# Designing a minibinder against Serendipita thioredoxin

The target is thioredoxin from Serendipita, a member of a family of small redox proteins. Its site is a largely nonpolar stretch of helices and an adjoining loop, bordered by polar side chains.

Target sequence: MITEITSADQFRQVITQDAISIVDYHAPWCGPSKAILPMFAQLSELYNRINFYKVDVDEHAQLTQEAGARVYPTFIIYRGGAKVQTISGANPEGLTTLIKSAVRQA

Starting design, a 91-residue minibinder: SEERRREVRELIEEVRELFEELREEIDDADADELREYLEDLEENWDPVVAEIVEFLDEEGPFDEDILDKFIKLLRLYVRVYKQLKREIREQ

Structure prediction before any mutation:
């Protein structure tokens, strides 16, 4: 299940966990971002050992800027408050491989 | 060009076929949240398809930059749907 981030306080709480979190910096007006979202959702149901989040880049412009997400979608993996890895752009095969690798480390 | 128009039409058909196959597999997998995301995408997909079809039916000069954007987006849908289908079946 994808959890939508609704506040900066929530965001900081979730990325500082010891658990692995992946955040989709999502633009609802962006074709590539929309196209890959159903696959991100399916992966969130298959791999529940990591946590899946989505940030609307228009509603949370400052979080998006601080993350350095300038291309949509951008996926960032966090653990313990640190960025572990970033994927910029809609790459369904690359995203799947990244998530499977993160699950093995969880 | 007419070759690119044909490519767009072929990609639209491929995306439609993959989407229908996904819909059937999702129904079998009891994946309610995935269904909701795909229904949302379908609503956005239908307007995009209609816009592309209207663009293709126009006579006169054809904007190749717009065609390139459509082709890239349609190819992305194909890649996403194929990968999604593989993930569902591997359950």

All structures and binding outcomes here come from computation rather than measurement. Each step mutates the binder, starting from the best design so far, and its mutations carry forward only where stated.

## Step 1

Q: What do p.Glu87Asn and p.Ile88Tyr do in helix 3?

A: They are predicted to diminish binding greatly. Binder Glu87 originally rests against target Leu43 and forms a salt bridge with target Lys100, while binder Ile88 grazes target Gln42. Neutral asparagine cannot keep that charge pairing, but the variant cannot be placed reliably, so the cause is uncertain.

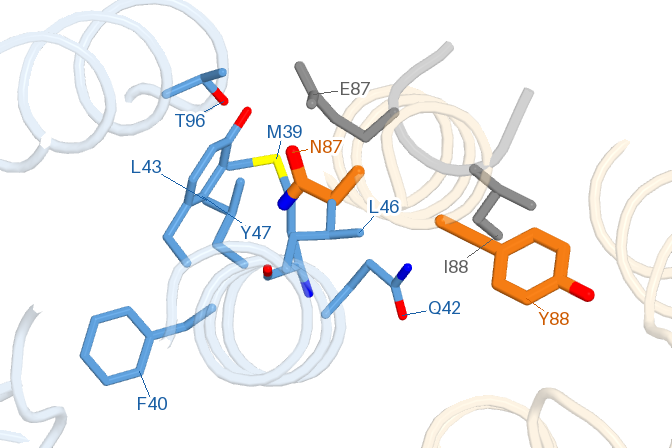
Mutations p.Glu87Asn and p.Ile88Tyr are overlaid on the earlier pose near target Gln42 and Leu43, with old side chains gray, new ones orange and target residues blue. These views use one predicted model apiece and draw its polar contacts as dashes; a bond that most other predictions lack is treated as absent in the text.

## Step 2

Q: How do p.Leu76Ile and p.Val80Gln fare in the same helix?

A: The variant is expected to be a much weaker binder, and its position is uncertain. Binder Leu76 normally nestles among target Pro32, Ala35, Ala90 and Pro92, and binder Val80 meets target Ile36, Met39 and Pro92. Altered branching, added polarity or both may suit this nonpolar patch poorly.

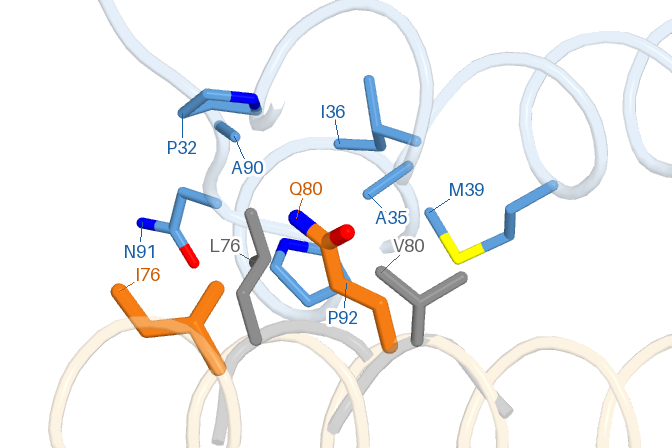
Mutations p.Leu76Ile and p.Val80Gln are overlaid on the earlier pose beside target Pro32, Ile36 and Pro92.

## Step 3

Q: What follows from p.Glu33Thr in helix 2 with p.Glu87Tyr in helix 3?

A: The pair is predicted to be highly damaging, leaving no dependable model of the complex. Threonine removes a negative charge close to target Glu45, which in principle eases repulsion. Tyrosine, however, gives up the salt bridge to target Lys100, a possible cost shared with step 1.

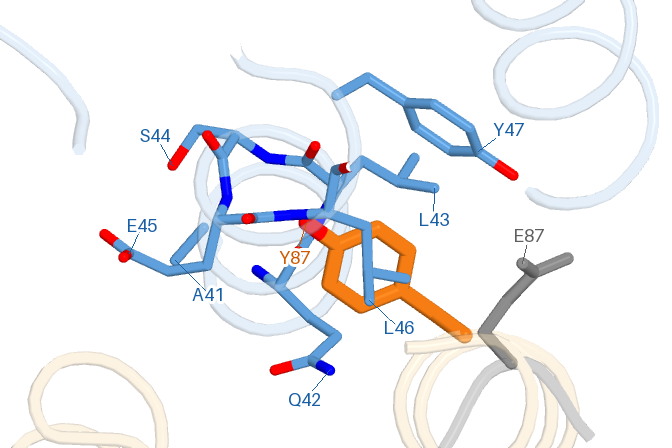
Mutation p.Glu87Tyr is overlaid on the earlier pose near target Leu43 and Leu46.

## Step 4

Q: What happens when helix 3 takes p.Lys72Asp and p.Gln83Trp?

A: These mutations are predicted to improve binding, and both carry forward. Binder position 72 has no consistent target contact before or after. Binder Gln83 lies against target Met39 and Thr96, whereas its tryptophan replacement spans target Met39, Gln42, Leu43 and Leu46. The broad ring plausibly helps by covering nonpolar surface, though its effect is not isolated. Elsewhere, binder Leu41 gains contact with target Lys34, and binder Arg79 loses its hydrogen bond to target Asn91.

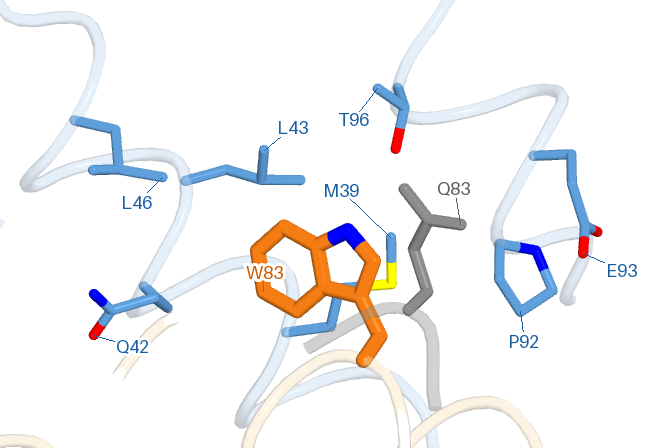
Mutation p.Gln83Trp is shown with target Met39, Gln42, Leu43 and Leu46.

## Step 5

Q: How does helix 3 respond to p.Leu73Thr and p.Trp83Phe?

A: Together they are predicted to impair binding. Binder Leu73 covers target Gly31 and Pro32, but the shorter threonine makes no lasting contact. Binder Phe83 keeps target Met39, Gln42 and Leu43 while missing Leu46. Either loss of coverage could matter.

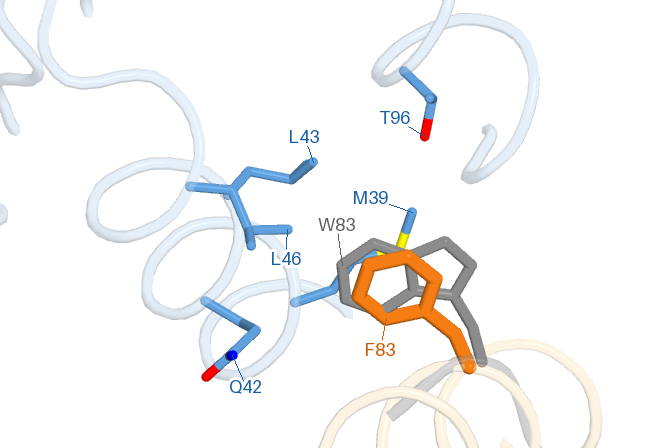
Mutation p.Trp83Phe appears beside target Met39, Leu43 and Leu46.

## Step 6

Q: What is the effect of p.Glu33Arg in helix 2 and p.Phe70Leu in helix 3?

A: They are predicted to be tolerated, with binding about unchanged, and are not kept. Binder residue 33 touches target Met1 either way, and binder residue 70 has no regular target partner. Arginine removes the like-charge pairing with target Glu45 without evident gain, suggesting that this repulsion matters little.

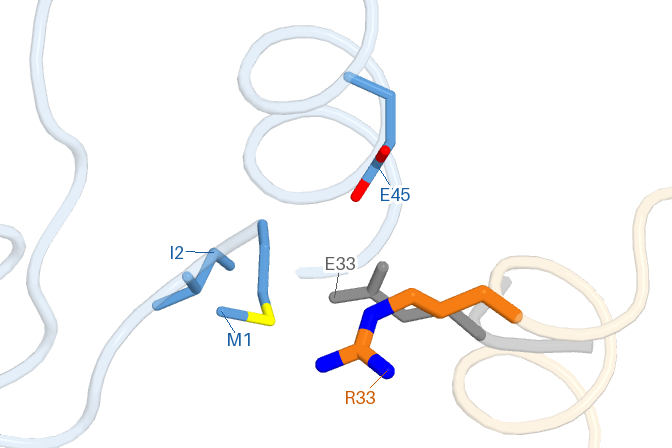
Mutation p.Glu33Arg is shown near target Met1 and Glu45.

## Step 7

Q: What comes of p.Trp83Lys and p.Arg86Glu in helix 3?

A: A much weaker binder is expected. Binder Lys83 contacts target Met39, Pro92 and Thr96, abandoning Gln42, Leu43 and Leu46. Binder position 86 remains without a steady partner. Although binder Glu87 regains its salt bridge to target Lys100, a slender, charged lysine probably replaces the broad ring poorly. The charge reversal at 86 may also contribute.

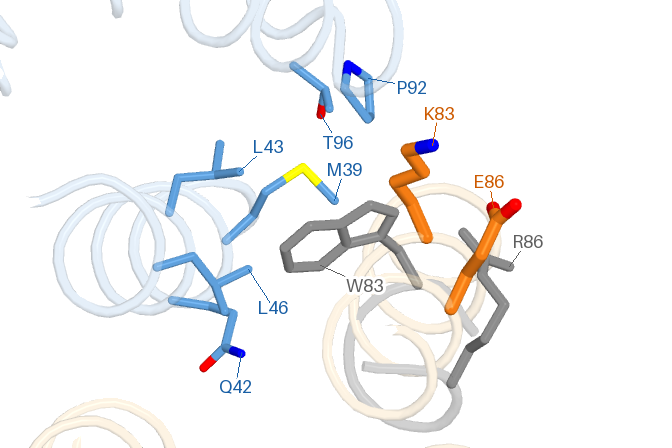
Mutations p.Trp83Lys and p.Arg86Glu appear with target Met39, Leu46 and Thr96.

## Step 8

Q: How do the helix 3 mutations p.Leu73Asp and p.Arg79Ile fare?

A: They are predicted to impair binding severely, and no reliable arrangement emerges. Aspartate brings charge to where leucine meets target Gly31 and Pro32. Binder Arg79 lies along target Pro92 and forms a salt bridge with target Glu93, which isoleucine cannot do. Either change could be costly.

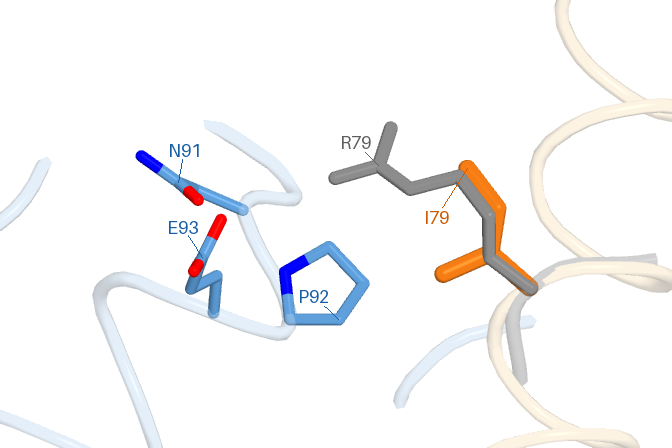
Mutation p.Arg79Ile is shown with target Asn91, Pro92 and Glu93.

## Step 9

Q: What about p.Leu34Asp in helix 2 with p.Leu76His in helix 3?

A: This combination is predicted to be very damaging, and its placement is unresolved. Binder Leu34 ordinarily touches target Pro38, while binder Leu76 occupies the patch around target Ala35 and Pro92. Both replacements are more polar and would probably find little there to compensate for shedding water.

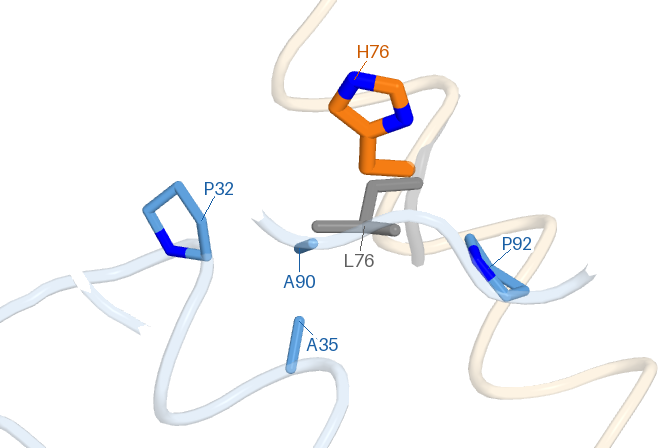
Mutation p.Leu76His is overlaid on the earlier pose among target Pro32, Ala35, Ala90 and Pro92.

## Step 10

Q: What do p.Leu34Val in helix 2 and p.Leu84Glu in helix 3 do?

A: They are predicted to diminish binding sharply. Both binder leucines contact target Pro38, with Leu84 also meeting target Gln42, but their replacements only brush Gln42. Binder Leu38 also loses target Pro38. Uncovering this proline, or bringing charge near it, may explain the decline.

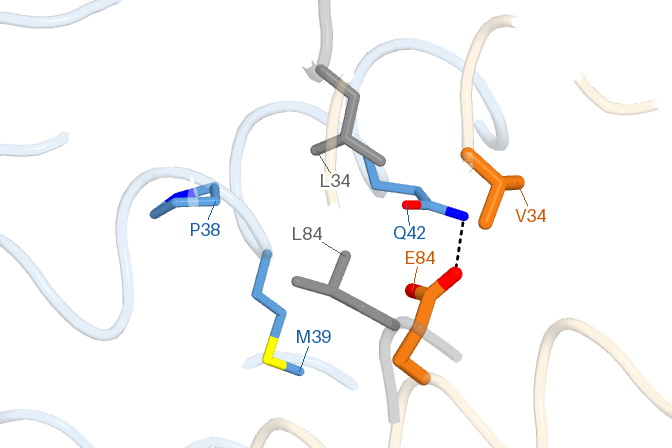
Mutations p.Leu34Val and p.Leu84Glu appear near target Pro38 and Gln42.

## Step 11

Q: What happens with p.Tyr77Pro and p.Leu84Phe in helix 3?

A: The result is expected to be a far weaker binder, with no trustworthy pose. Beforehand, binder Tyr77 meets target Ala35, and binder Leu84 meets target Pro38 and Gln42. Proline lacks a backbone hydrogen-bond donor and may distort the helix, while phenylalanine may crowd the interface.

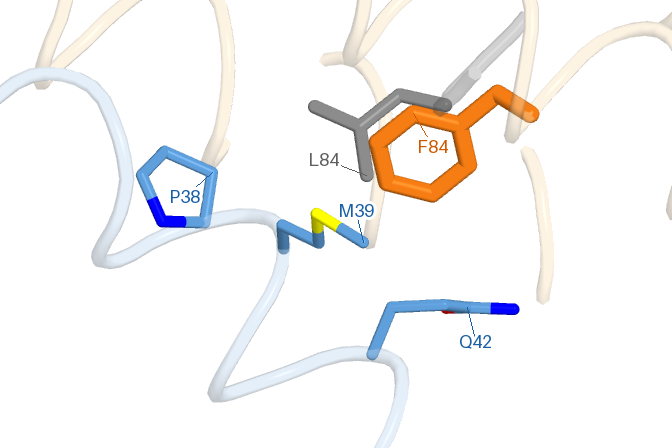
Mutation p.Leu84Phe is shown beside target Pro38, Met39 and Gln42.

## Step 12

Q: How does the design take p.Leu34Phe in helix 2 and p.Leu73Gln in helix 3?

A: The mutations are predicted to impair binding greatly. Phenylalanine adds bulk where leucine touches target Pro38, and glutamine adds polarity by target Gly31 and Pro32. Both are plausible mismatches, but the complex is too uncertain to reveal new contacts.

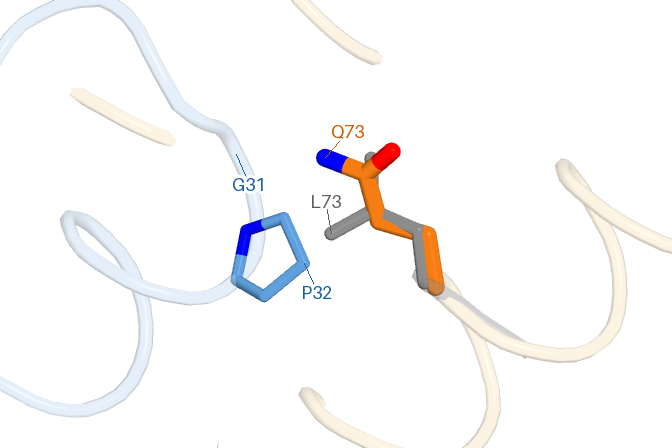
Mutation p.Leu73Gln appears with target Gly31 and Pro32.

## Step 13

Q: What if helix 3 combines p.Leu73Thr with p.Trp83Val?

A: The pair is predicted to diminish binding. Binder Thr73 again loses touch with the target, and the pose shifts. Binder Val83 keeps target Met39 but trades Gln42, Leu43 and Leu46 for Pro92 and Glu93. Step 5 shares the threonine and fares similarly, so the loss cannot be assigned to position 83 alone.

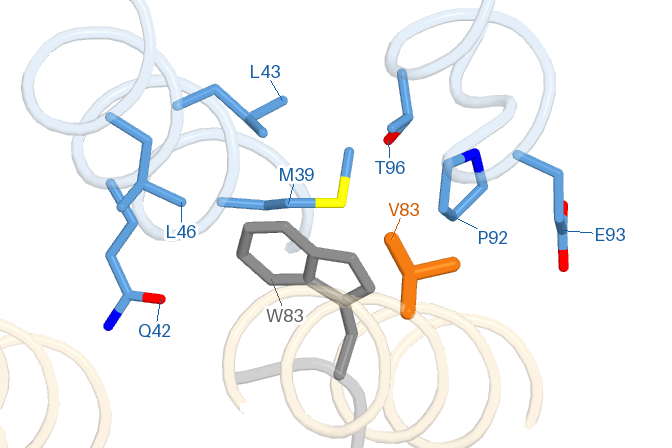
Mutation p.Trp83Val is shown with target Met39, Leu46, Pro92 and Glu93.

## Step 14

Q: What follows from p.Leu76Ser and p.Leu84Thr in helix 3?

A: They are predicted to be severely damaging, and the binder finds no convincing placement. Small hydroxyl-bearing side chains replace leucines that cover the target around Pro32 and Pro92, and at Pro38 and Gln42. Lost nonpolar contact is a likely explanation.

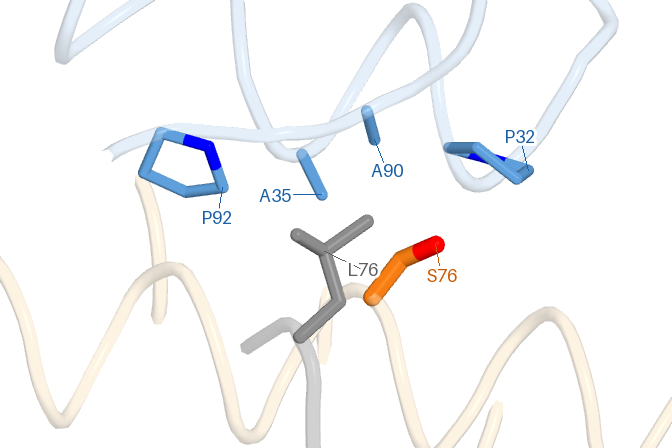
Mutation p.Leu76Ser appears among target Pro32, Ala35, Ala90 and Pro92.

## Step 15

Q: How do p.Trp83Tyr in helix 3 and p.Gln91Phe at the binder's tail fare?

A: This variant is expected to be a much weaker binder. Binder Tyr83 retains target Met39 and Leu43 but loses Gln42 and Leu46. Binder Phe91 settles against target Leu46, which the glutamine only skims. Reaching that leucine from the tail apparently does not make up for the other changes.

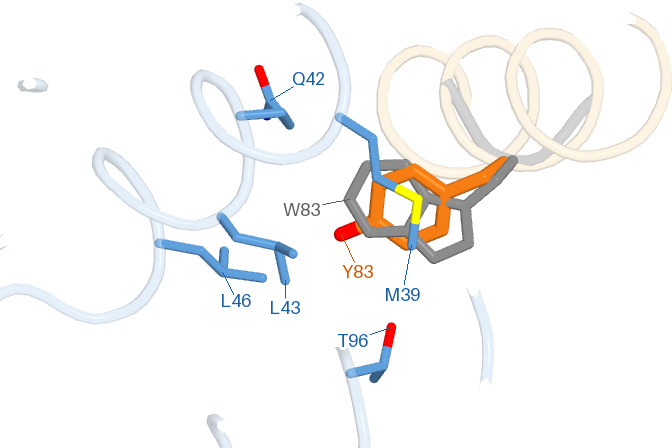
Mutation p.Trp83Tyr is shown with target Met39, Gln42, Leu43 and Leu46.

## Step 16

Q: What if p.Trp83Tyr comes with p.Asn44Leu in helix 2?

A: These mutations are predicted to diminish binding steeply, leaving the new contacts undetermined. Binder Asn44 lies against target Lys34, and leucine removes its polar amide. The tyrosine shared with step 15 is a reasonable suspect, though neither step tests it alone.

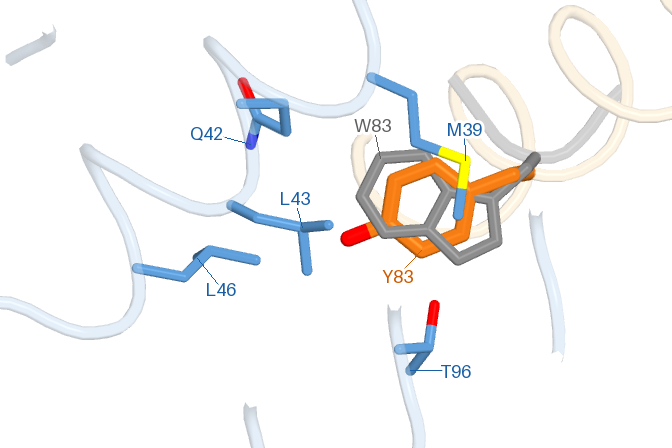
Mutation p.Trp83Tyr appears near target Met39, Leu43 and Thr96.

## Step 17

Q: What is the effect of p.Tyr37Leu in helix 2 and p.Arg86Lys in helix 3?

A: They are predicted to boost binding greatly, and both are kept. Binder Tyr37 lies against target Leu37, Pro38 and Ala41, whereas its leucine replacement only grazes target Gln42. Binder position 86 has no persistent contact either way. Binder Asn44 gains a hydrogen bond to the backbone of target Lys34, binder Glu33 is no longer close to target Glu45, and binder Leu34 and Leu38 release target Pro38.

The smaller side chain may let helix 2 settle more favorably. Still, the contacts do not fully explain so large a gain, and neither mutation can take sole credit.

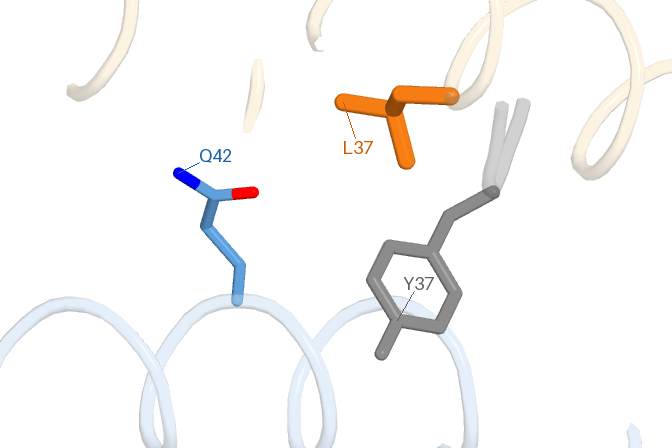
Mutation p.Tyr37Leu is shown near target Gln42, with the old binder overlaid on the new pose.

## The resulting design

The best design overall comes from step 17 and carries p.Tyr37Leu, p.Lys72Asp, p.Gln83Trp and p.Arg86Lys. It is expected to be a far stronger binder than the start, and its interface is modelled with confidence.

Final sequence: SEERRREVRELIEEVRELFEELREEIDDADADELRELLEDLEENWDPVVAEIVEFLDEEGPFDEDILDKFIDLLRLYVRVYKWLKKEIREQ

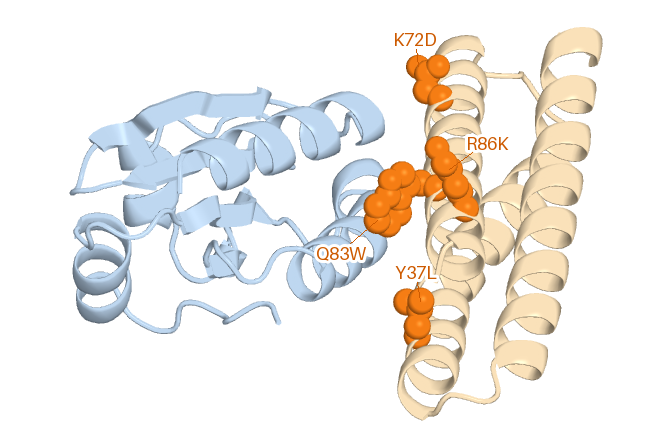
The final complex shows the target in pale blue and the binder in pale orange, with side chains that differ from the start as orange spheres.

## What this target wants from a binder

The predictions favor an intact helix 3 with a nonpolar face. Binder Leu73 and Leu76 cover the target around Pro32, binder Tyr77 and Val80 meet target Ala35 and Ile36, and binder Leu84 rests against target Gln42. At binder position 83 they favor tryptophan, the only residue tried that is modelled spanning target Met39, Gln42, Leu43 and Leu46.

Polar contacts border this face. Positively charged binder Arg79 pairs with target Glu93 and hydrogen-bonds to target Asn91, while binder Asn44 bonds to the backbone of target Lys34. On helix 2, the favored design has Leu41 against target Pro38, and leucine in place of tyrosine at binder position 37, a change tested only alongside Lys86.

The predictions argue against polar or charged replacements at binder positions 73, 76, 80 and 84, proline within helix 3, and replacing Trp83, even with another aromatic residue. Variants lacking binder Leu34, Arg79 or Glu87 also fare poorly. Because every step pairs mutations, these preferences for individual positions remain inferences.